# Mutations in a minibinder against nucleoside 2-deoxyribosyltransferase

The target was nucleoside 2-deoxyribosyltransferase from the Terrabacteria group.

Target sequence: MFDLPNVEFNLNLAARLRKNGFVVYCPNENEAINDKTRTDITPEKVYLQDREELLASNVFLCQVSEDSGTMWEAGLMACLSTDVDPSRYYGVIGLATDIRLATVPDPAKSGIENQSWAVNAFVIGGLKTSLGVVGDVDSLIARLLEIRAEREETEDARS

Starting binder sequence: SHYIYIPEKEEFKKVLARNNAVAKLNEDPEGRLAREVIDQYGAIFDFTDEEKEEIYREARRIFEEERRRRQ

Co-folded model of the target and the binder:
Amino acid sequence: MFDLPNVEFNLNLAARLRKNGFVVYCPNENEAINDKTRTDITPEKVYLQDREELLASNVFLCQVSEDSGTMWEAGLMACLSTDVDPSRYYGVIGLATDIRLATVPDPAKSGIENQSWAVNAFVIGGLKTSLGVVGDVDSLIARLLEIRAEREETEDARS
Amino acid sequence: SHYIYIPEKEEFKKVLARNNAVAKLNEDPEGRLAREVIDQYGAIFDFTDEEKEEIYREARRIFEEERRRRQ
Repeated sequence: MFDLPNVEFNLNLAARLRKNGFVVYCPNENEAINDKTRTDITPEKVYLQDREELLASNVFLCQVSEDSGTMWEAGLMACLSTDVDPSRYYGVIGLATDIRLATVPDPAKSGIENQSWAVNAFVIGGLKTSLGVVGDVDSLIARLLEIRAEREETEDARS
Repeated sequence: SHYIYIPEKEEFKKVLARNNAVAKLNEDPEGRLAREVIDQYGAIFDFTDEEKEEIYREARRIFEEERRRRQ
């Protein structure tokens, strides 16, 4: 159910990420596309504005769910980071705070028979192939800092 | 979901400093420490007067948005 707790979680998450040195676009904060008094806000405008912000980023945070917009965004960044420009686009990281989405019957197994029943195998495979899946915000921040460090080392090696 | 830009090393240090200044100001909604926080961060990171004003404005916007949501 999309209500105030979900919006509050997303805003708090953006604040925590910013405290750790990350630049964050959170669609809940974009007043230009959330202003219901504007009669010129179309699905095309929402898409193009958010797409510009996605293209200006290098990591998509995929809150693992059944939301189709999130899956569309994840696919865009996965392709950008793998096939278009891996030096600019880093990938997709999954956040699965619902324990049912992150829990598997046997953690030593990796087959599709061992995946969470609530998450499409194609999505999980894409996330694991990209930047992985984490189960909480602390782990997310640690993973992003790790990515920062990996990129710095790679950039230094290329010069 | 969120779109994240992880800056390069030197930009990362400046963004971290800026965003922590914004967060610090947001902890003081009456602005009692605003000049001190801005002066501390500005002295260390060479913030321009324009950047200082932007930091203050963003912190106040976030505080006001949070207050409106609660009541």

All structures and statements about binding here come from prediction rather than measurement.

## Round 1: I6->W and A23->W

The binder's loop residue I6 lay against target F22, V59, Y90, I147 and R148, and its A23, in helix 1, touched target K19. Replacing both with tryptophan was computed to be strongly unfavorable. No reliable complex emerged, perhaps because an indole overfilled the largely nonpolar site around position 6.

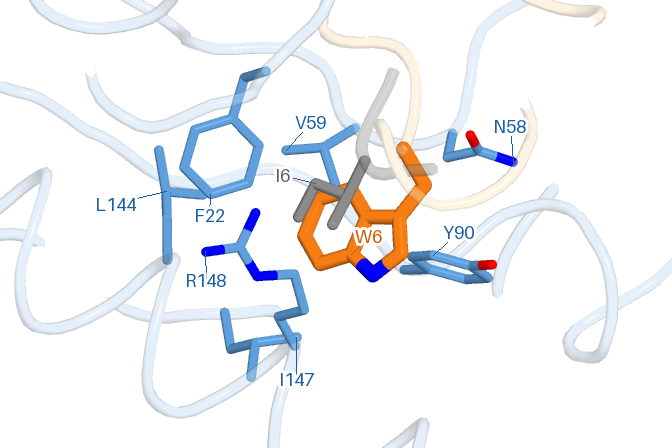
I6->W near target F22, V59, Y90 and I147, with the old side chain gray, the new one orange and target residues blue. Here and below, any dashes link polar atoms that lie close in one sampled model; the text follows the consensus of the predictions, so the two can differ.

## Round 2: L16->Q and A23->S

In helix 1, binder L16 rested on target N20 and G21, and binder A23 on target K19. These polar substitutions were computed to be unfavorable. The binding mode became uncertain, so any loss of nonpolar packing could only be inferred.

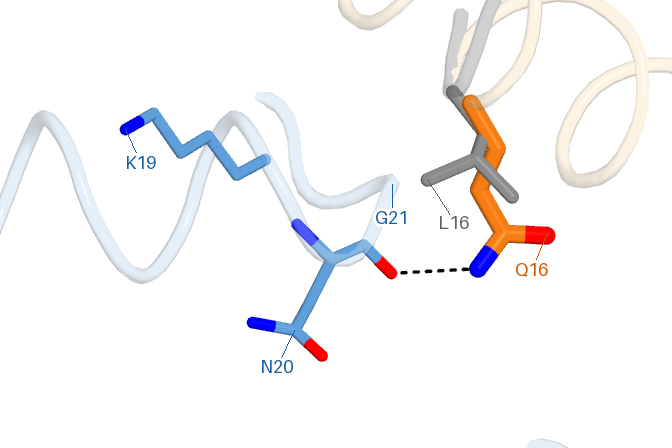
L16->Q beside target K19, N20 and G21.

## Round 3: F12->Q and V15->I

Binder F12, also in helix 1, contacted target N20, G21, F22 and R148, while binder V15 met target G21. The computed effect was unfavorable, and the binder could not be placed reliably. Glutamine probably replaced the broad aromatic face poorly, although the isoleucine may have contributed.

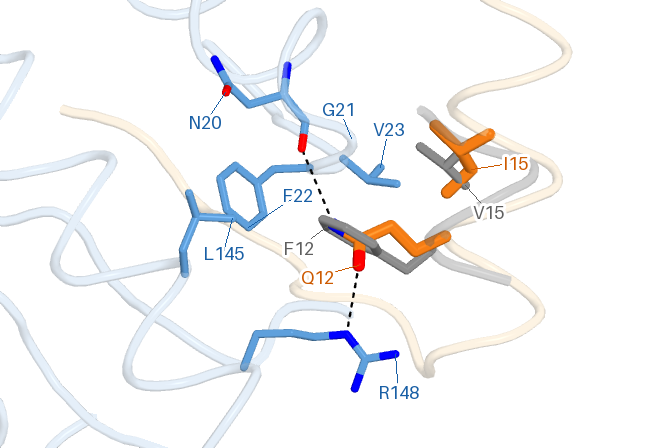
F12->Q and V15->I around target G21, F22, V23 and R148.

## Round 4: Y3->R and E8->S

Y3, on the binder's strand, contacted target Y25, D50, E53, L54 and F60 and hydrogen-bonded to target E73. Binder E8, in the following loop, sat near the like-charged target E155. The pair was computed to be unfavorable and gave no trustworthy complex. Despite the acidic neighbors, arginine may have suited the nonpolar part of the site poorly.

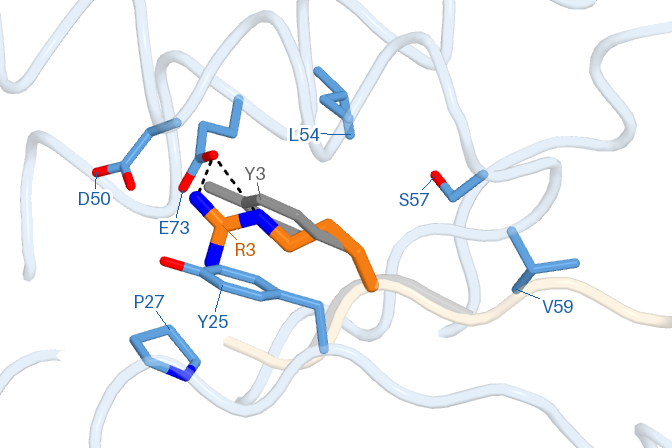
Y3->R among target Y25, D50, L54 and E73.

## Round 5: L16->A and E58->D

Binder L16 covered target N20 and G21, whereas binder E58, in helix 3, had no lasting target contact. Calculation found this pair strongly favorable, and it became the baseline.

A16 only grazed target G21, and D58 stayed off the interface. Elsewhere, binder I4 reached target L144, binder K9 gained a salt bridge to target D156, and binder E65 no longer lay near the like-charged target E31. These shifts may have helped, but neither mutation's own contacts explained the gain.

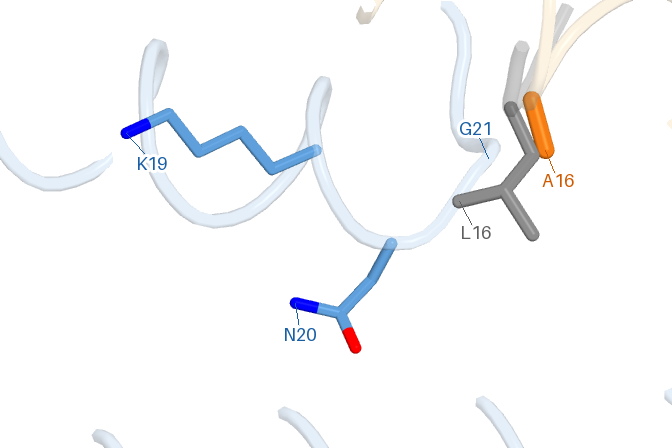
L16->A next to target K19, N20 and G21.

## Round 6: K9->H and Y41->N

K9, in the binder's first helix, touched target E152, formed a salt bridge with target D156 and made a backbone hydrogen bond to target E155. Binder Y41, in helix 2, brushed target K19. The result was computed to be highly unfavorable, with no dependable docking. Histidine, shorter and mostly neutral, was probably a poor partner for this acidic patch.

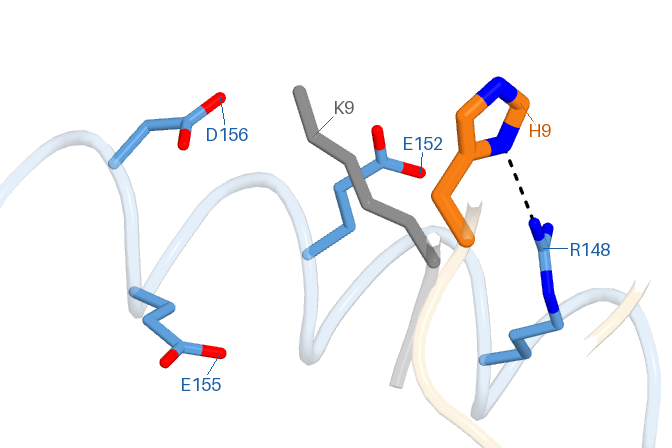
K9->H near target E152, E155 and D156.

## Round 7: A16->L and V22->T

Binder A16 scarcely reached target G21, and binder V22, on the same helix, made no persistent target contact. The two mutations were computed to be favorable, giving a new baseline that retained D58.

Leucine again covered target N20 and G21, a plausible source of the gain, while T22 remained out of contact. This cast doubt on alanine as the cause of the improvement in round 5.

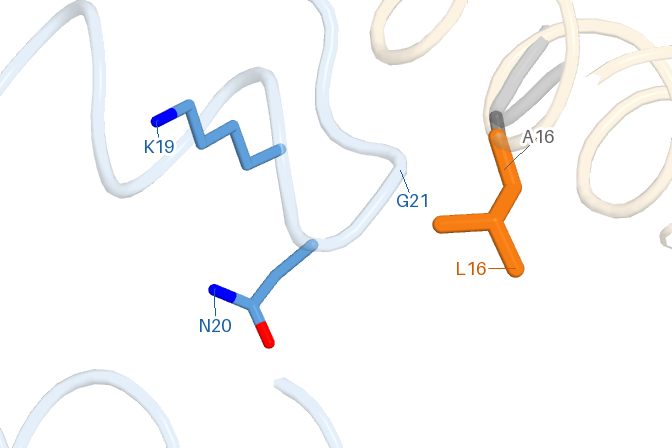
A16->L beside target K19, N20 and G21.

## Round 8: L16->H and R18->L

Binder L16 lay over target N20 and G21, and nearby binder R18 lightly touched target V23. Changing both was computed to be unfavorable. H16 kept the packing and added a hydrogen bond to the target's K19 backbone, while L18 had no stable contact. Burying a polar ring or removing the arginine may have outweighed the new bond.

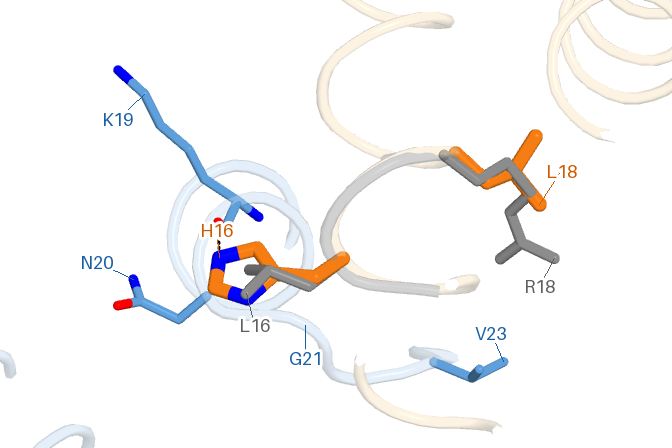
L16->H and R18->L near target K19, N20, G21 and V23.

## Round 9: Y3->M and Y5->Q

Binder Y3 and Y5 paired through their backbones with target Y25 and V23, respectively, and the Y3 side chain hydrogen-bonded to target E73. This pair was computed to be roughly neutral, and the baseline stayed.

Both backbone pairings survived. M3 lost target E73 but still contacted target Y25, D50, E53, L54 and F60, and Q5 still rested on target V23. Strand pairing and packing therefore seemed to matter more than the tyrosine hydroxyls.

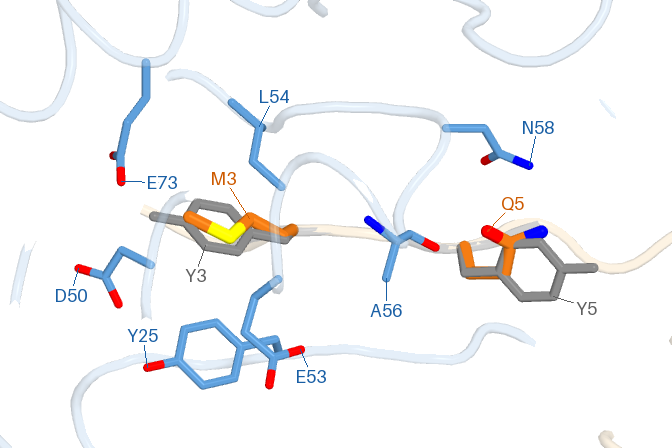
Y3->M and Y5->Q near target Y25, D50, E53, L54 and E73.

## Round 10: E8->Q and L16->Y

Binder E8 lay against target E155 but also formed a salt bridge with target R158, and binder L16 sat on target N20 and G21. The computed outcome was markedly unfavorable.

Q8 instead contacted target E152 and hydrogen-bonded to target Y90, while Y16 kept leucine's partners. Binder P7 and K9 lost their backbone hydrogen bonds, and binder F12 left target F22. The missing charge or the bulkier ring may have displaced this segment.

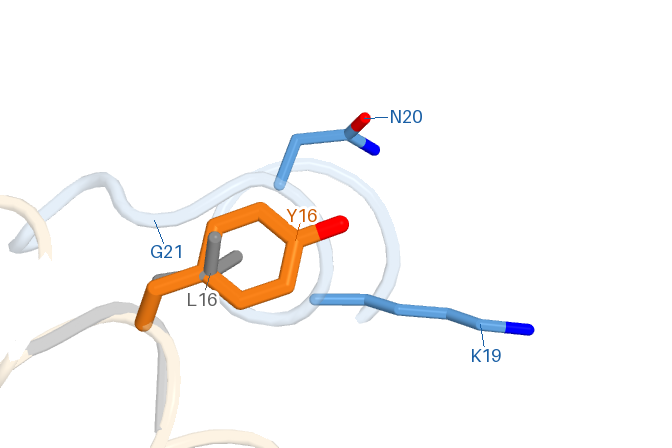
L16->Y over target K19, N20 and G21.

## Round 11: I4->R and I6->V

I4, on the binder's strand, nestled among target L17, F22, V59 and L144, and binder I6 occupied the adjoining site toward target Y90 and I147. The pair was computed to be very unfavorable and yielded no credible complex. Burying a charge was a likely cost, and valine may also have left a gap.

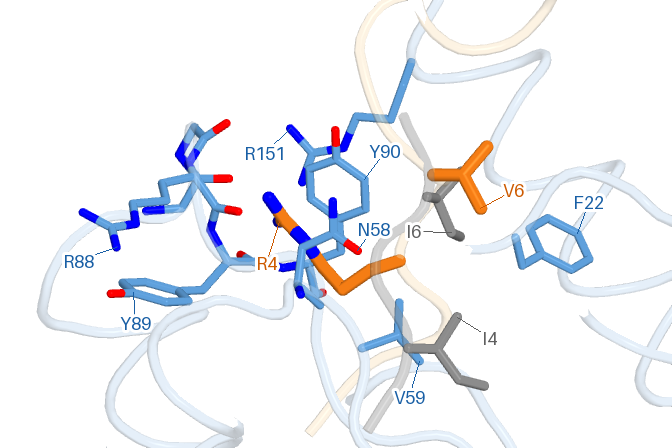
I4->R and I6->V, overlaid on the baseline's pose, with target F22, N58, V59 and Y90.

## Round 12: K9->Q and F12->M

Binder K9 formed salt bridges with target E152 and D156, and binder F12 contacted target G21, F22 and R148. Their replacement was computed to be unfavorable.

Q9 made only a backbone hydrogen bond to target E152, and M12 lost target R148. Binder I6 gained target L144, but binder E8 lost its bridge to target R158. Weaker charge pairing with this target helix was a likely cause.

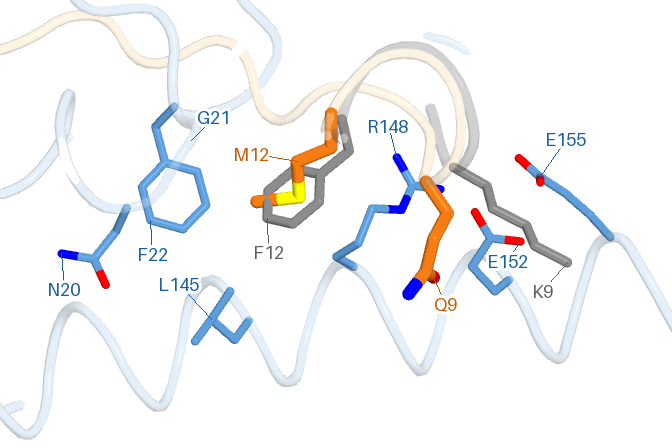
K9->Q and F12->M near target G21, F22, R148 and E152.

## Round 13: Y3->L and V15->I

Binder Y3 extended to target D50 and E73, and binder V15 touched target G21. The calculation rated this combination unfavorable.

L3 kept the strand pairing but reached neither of those acidic residues, and I15 shifted to target V23. Since methionine had retained target D50, branched leucine may have filled the site less well, though the isoleucine could also have been responsible.

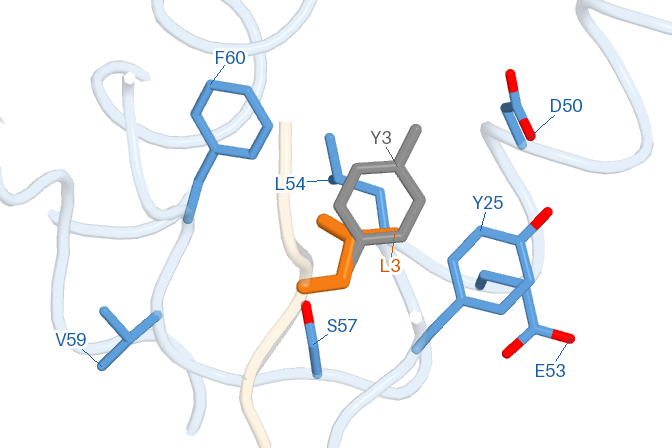
Y3->L among target Y25, D50, E53, L54 and F60.

## Round 14: I6->T and R69->K

Binder I6 sat among target F22, V59, Y90, I147 and R148, and binder R69, in helix 3, touched target E31. A large unfavorable change was computed, and the binder's placement was unresolved. Smaller, polar threonine probably suited the nonpolar site poorly; like tryptophan and valine, it departed from isoleucine's size.

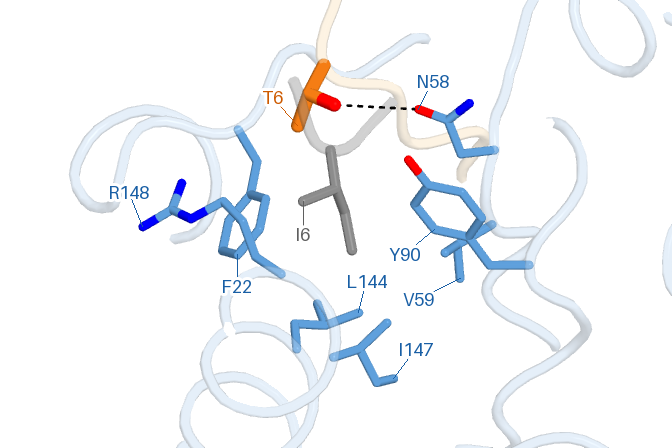
I6->T surrounded by target F22, V59, Y90 and I147.

## Round 15: N19->Q and R70->D

N19, in the binder's first helix, hydrogen-bonded to the backbone of target R18 and F22. Binder R70, in helix 3, just reached target E31. The pair was computed to be sharply unfavorable, leaving no convincing complex. A longer amide may have missed the backbone groups, and aspartate may have repelled target E31.

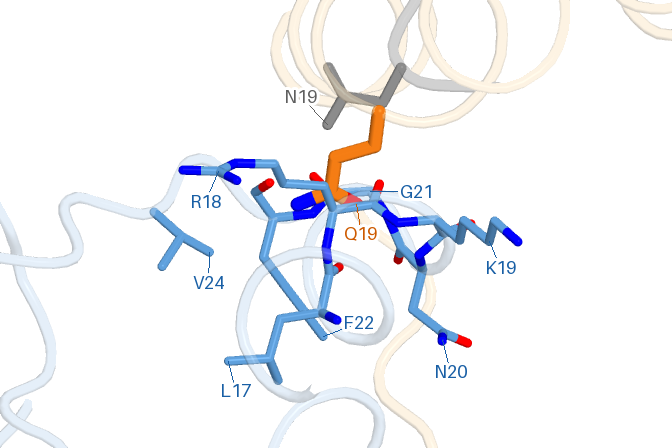
N19->Q, overlaid on the baseline's pose, with target R18, G21 and F22.

## Round 16: F12->M and R69->Q

Binder F12 rested on target G21, F22 and R148, and binder R69 on target E31. Together, the mutations were computed to be strongly unfavorable.

M12 kept only target R148, and Q69 moved to target V7. Binder P7 now met target G21 and F22, while binder E8 lost its salt bridge and binder L16 left target N20. As in round 12, methionine covered less of the site, suggesting that the ring helped seat the helix.

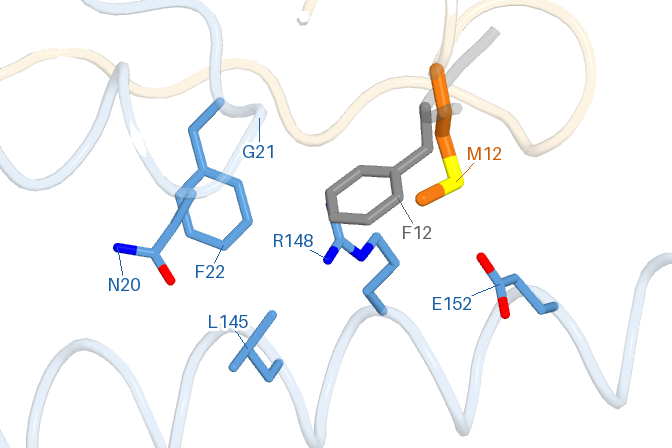
F12->M near target G21, F22 and R148.

## Round 17: K9->R and R18->E

Binder K9 bridged to target E152 and D156, while binder R18 skimmed target V23. Computation showed a strongly unfavorable effect.

R9 retained only the bridge to target E152, and E18 made no consistent contact. Binder Y5 gained target S57, but binder E8 lost its bridge, and binder F12 and N19 lost target F22. Positive charge alone may not have sufficed at position 9, although the charge reversal at 18 could equally have shifted the helix.

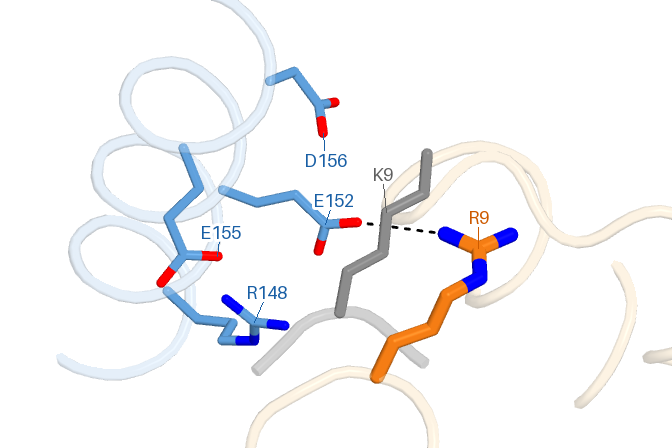
K9->R facing target E152, E155 and D156.

## The final design and the target's preferences

The best design came from round 7: SHYIYIPEKEEFKKVLARNNATAKLNEDPEGRLAREVIDQYGAIFDFTDEEKEEIYRDARRIFEEERRRRQ

It was computed to be far more favorable than the start and had a confidently predicted interface. It differed only by V22->T and E58->D, neither in steady contact with the target, so any effect of theirs was presumably indirect.

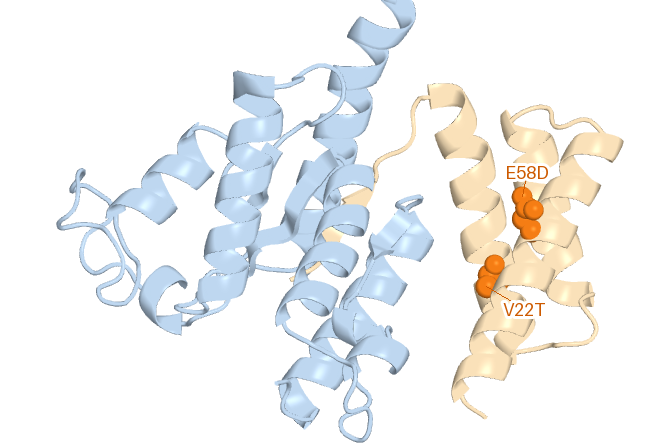
The final complex, with the target pale blue, the binder pale orange and the side chains that differ from the start as orange spheres.

Because mutations came in pairs, preferences at single positions remained inferences. The predictions favored a binder strand paired with target V23, Y25, N58, V59 and L61, with isoleucines at binder positions 4 and 6 filling the nonpolar surface around target F22 and V59. Binder position 3 accepted tyrosine or methionine, and position 5 tyrosine or glutamine.

Along the binder's first helix, they favored F12 and L16 over the target's N20–F22 turn and the short amide of N19 against the target backbone. Binder E8 and K9 supplied complementary charges for target R158 and for target E152 and D156, respectively. The predictions argued against arginine in the strand's packing sites, resizing I6, removing the F12 ring, polar or aromatic residues at position 16, and disturbing those salt bridges.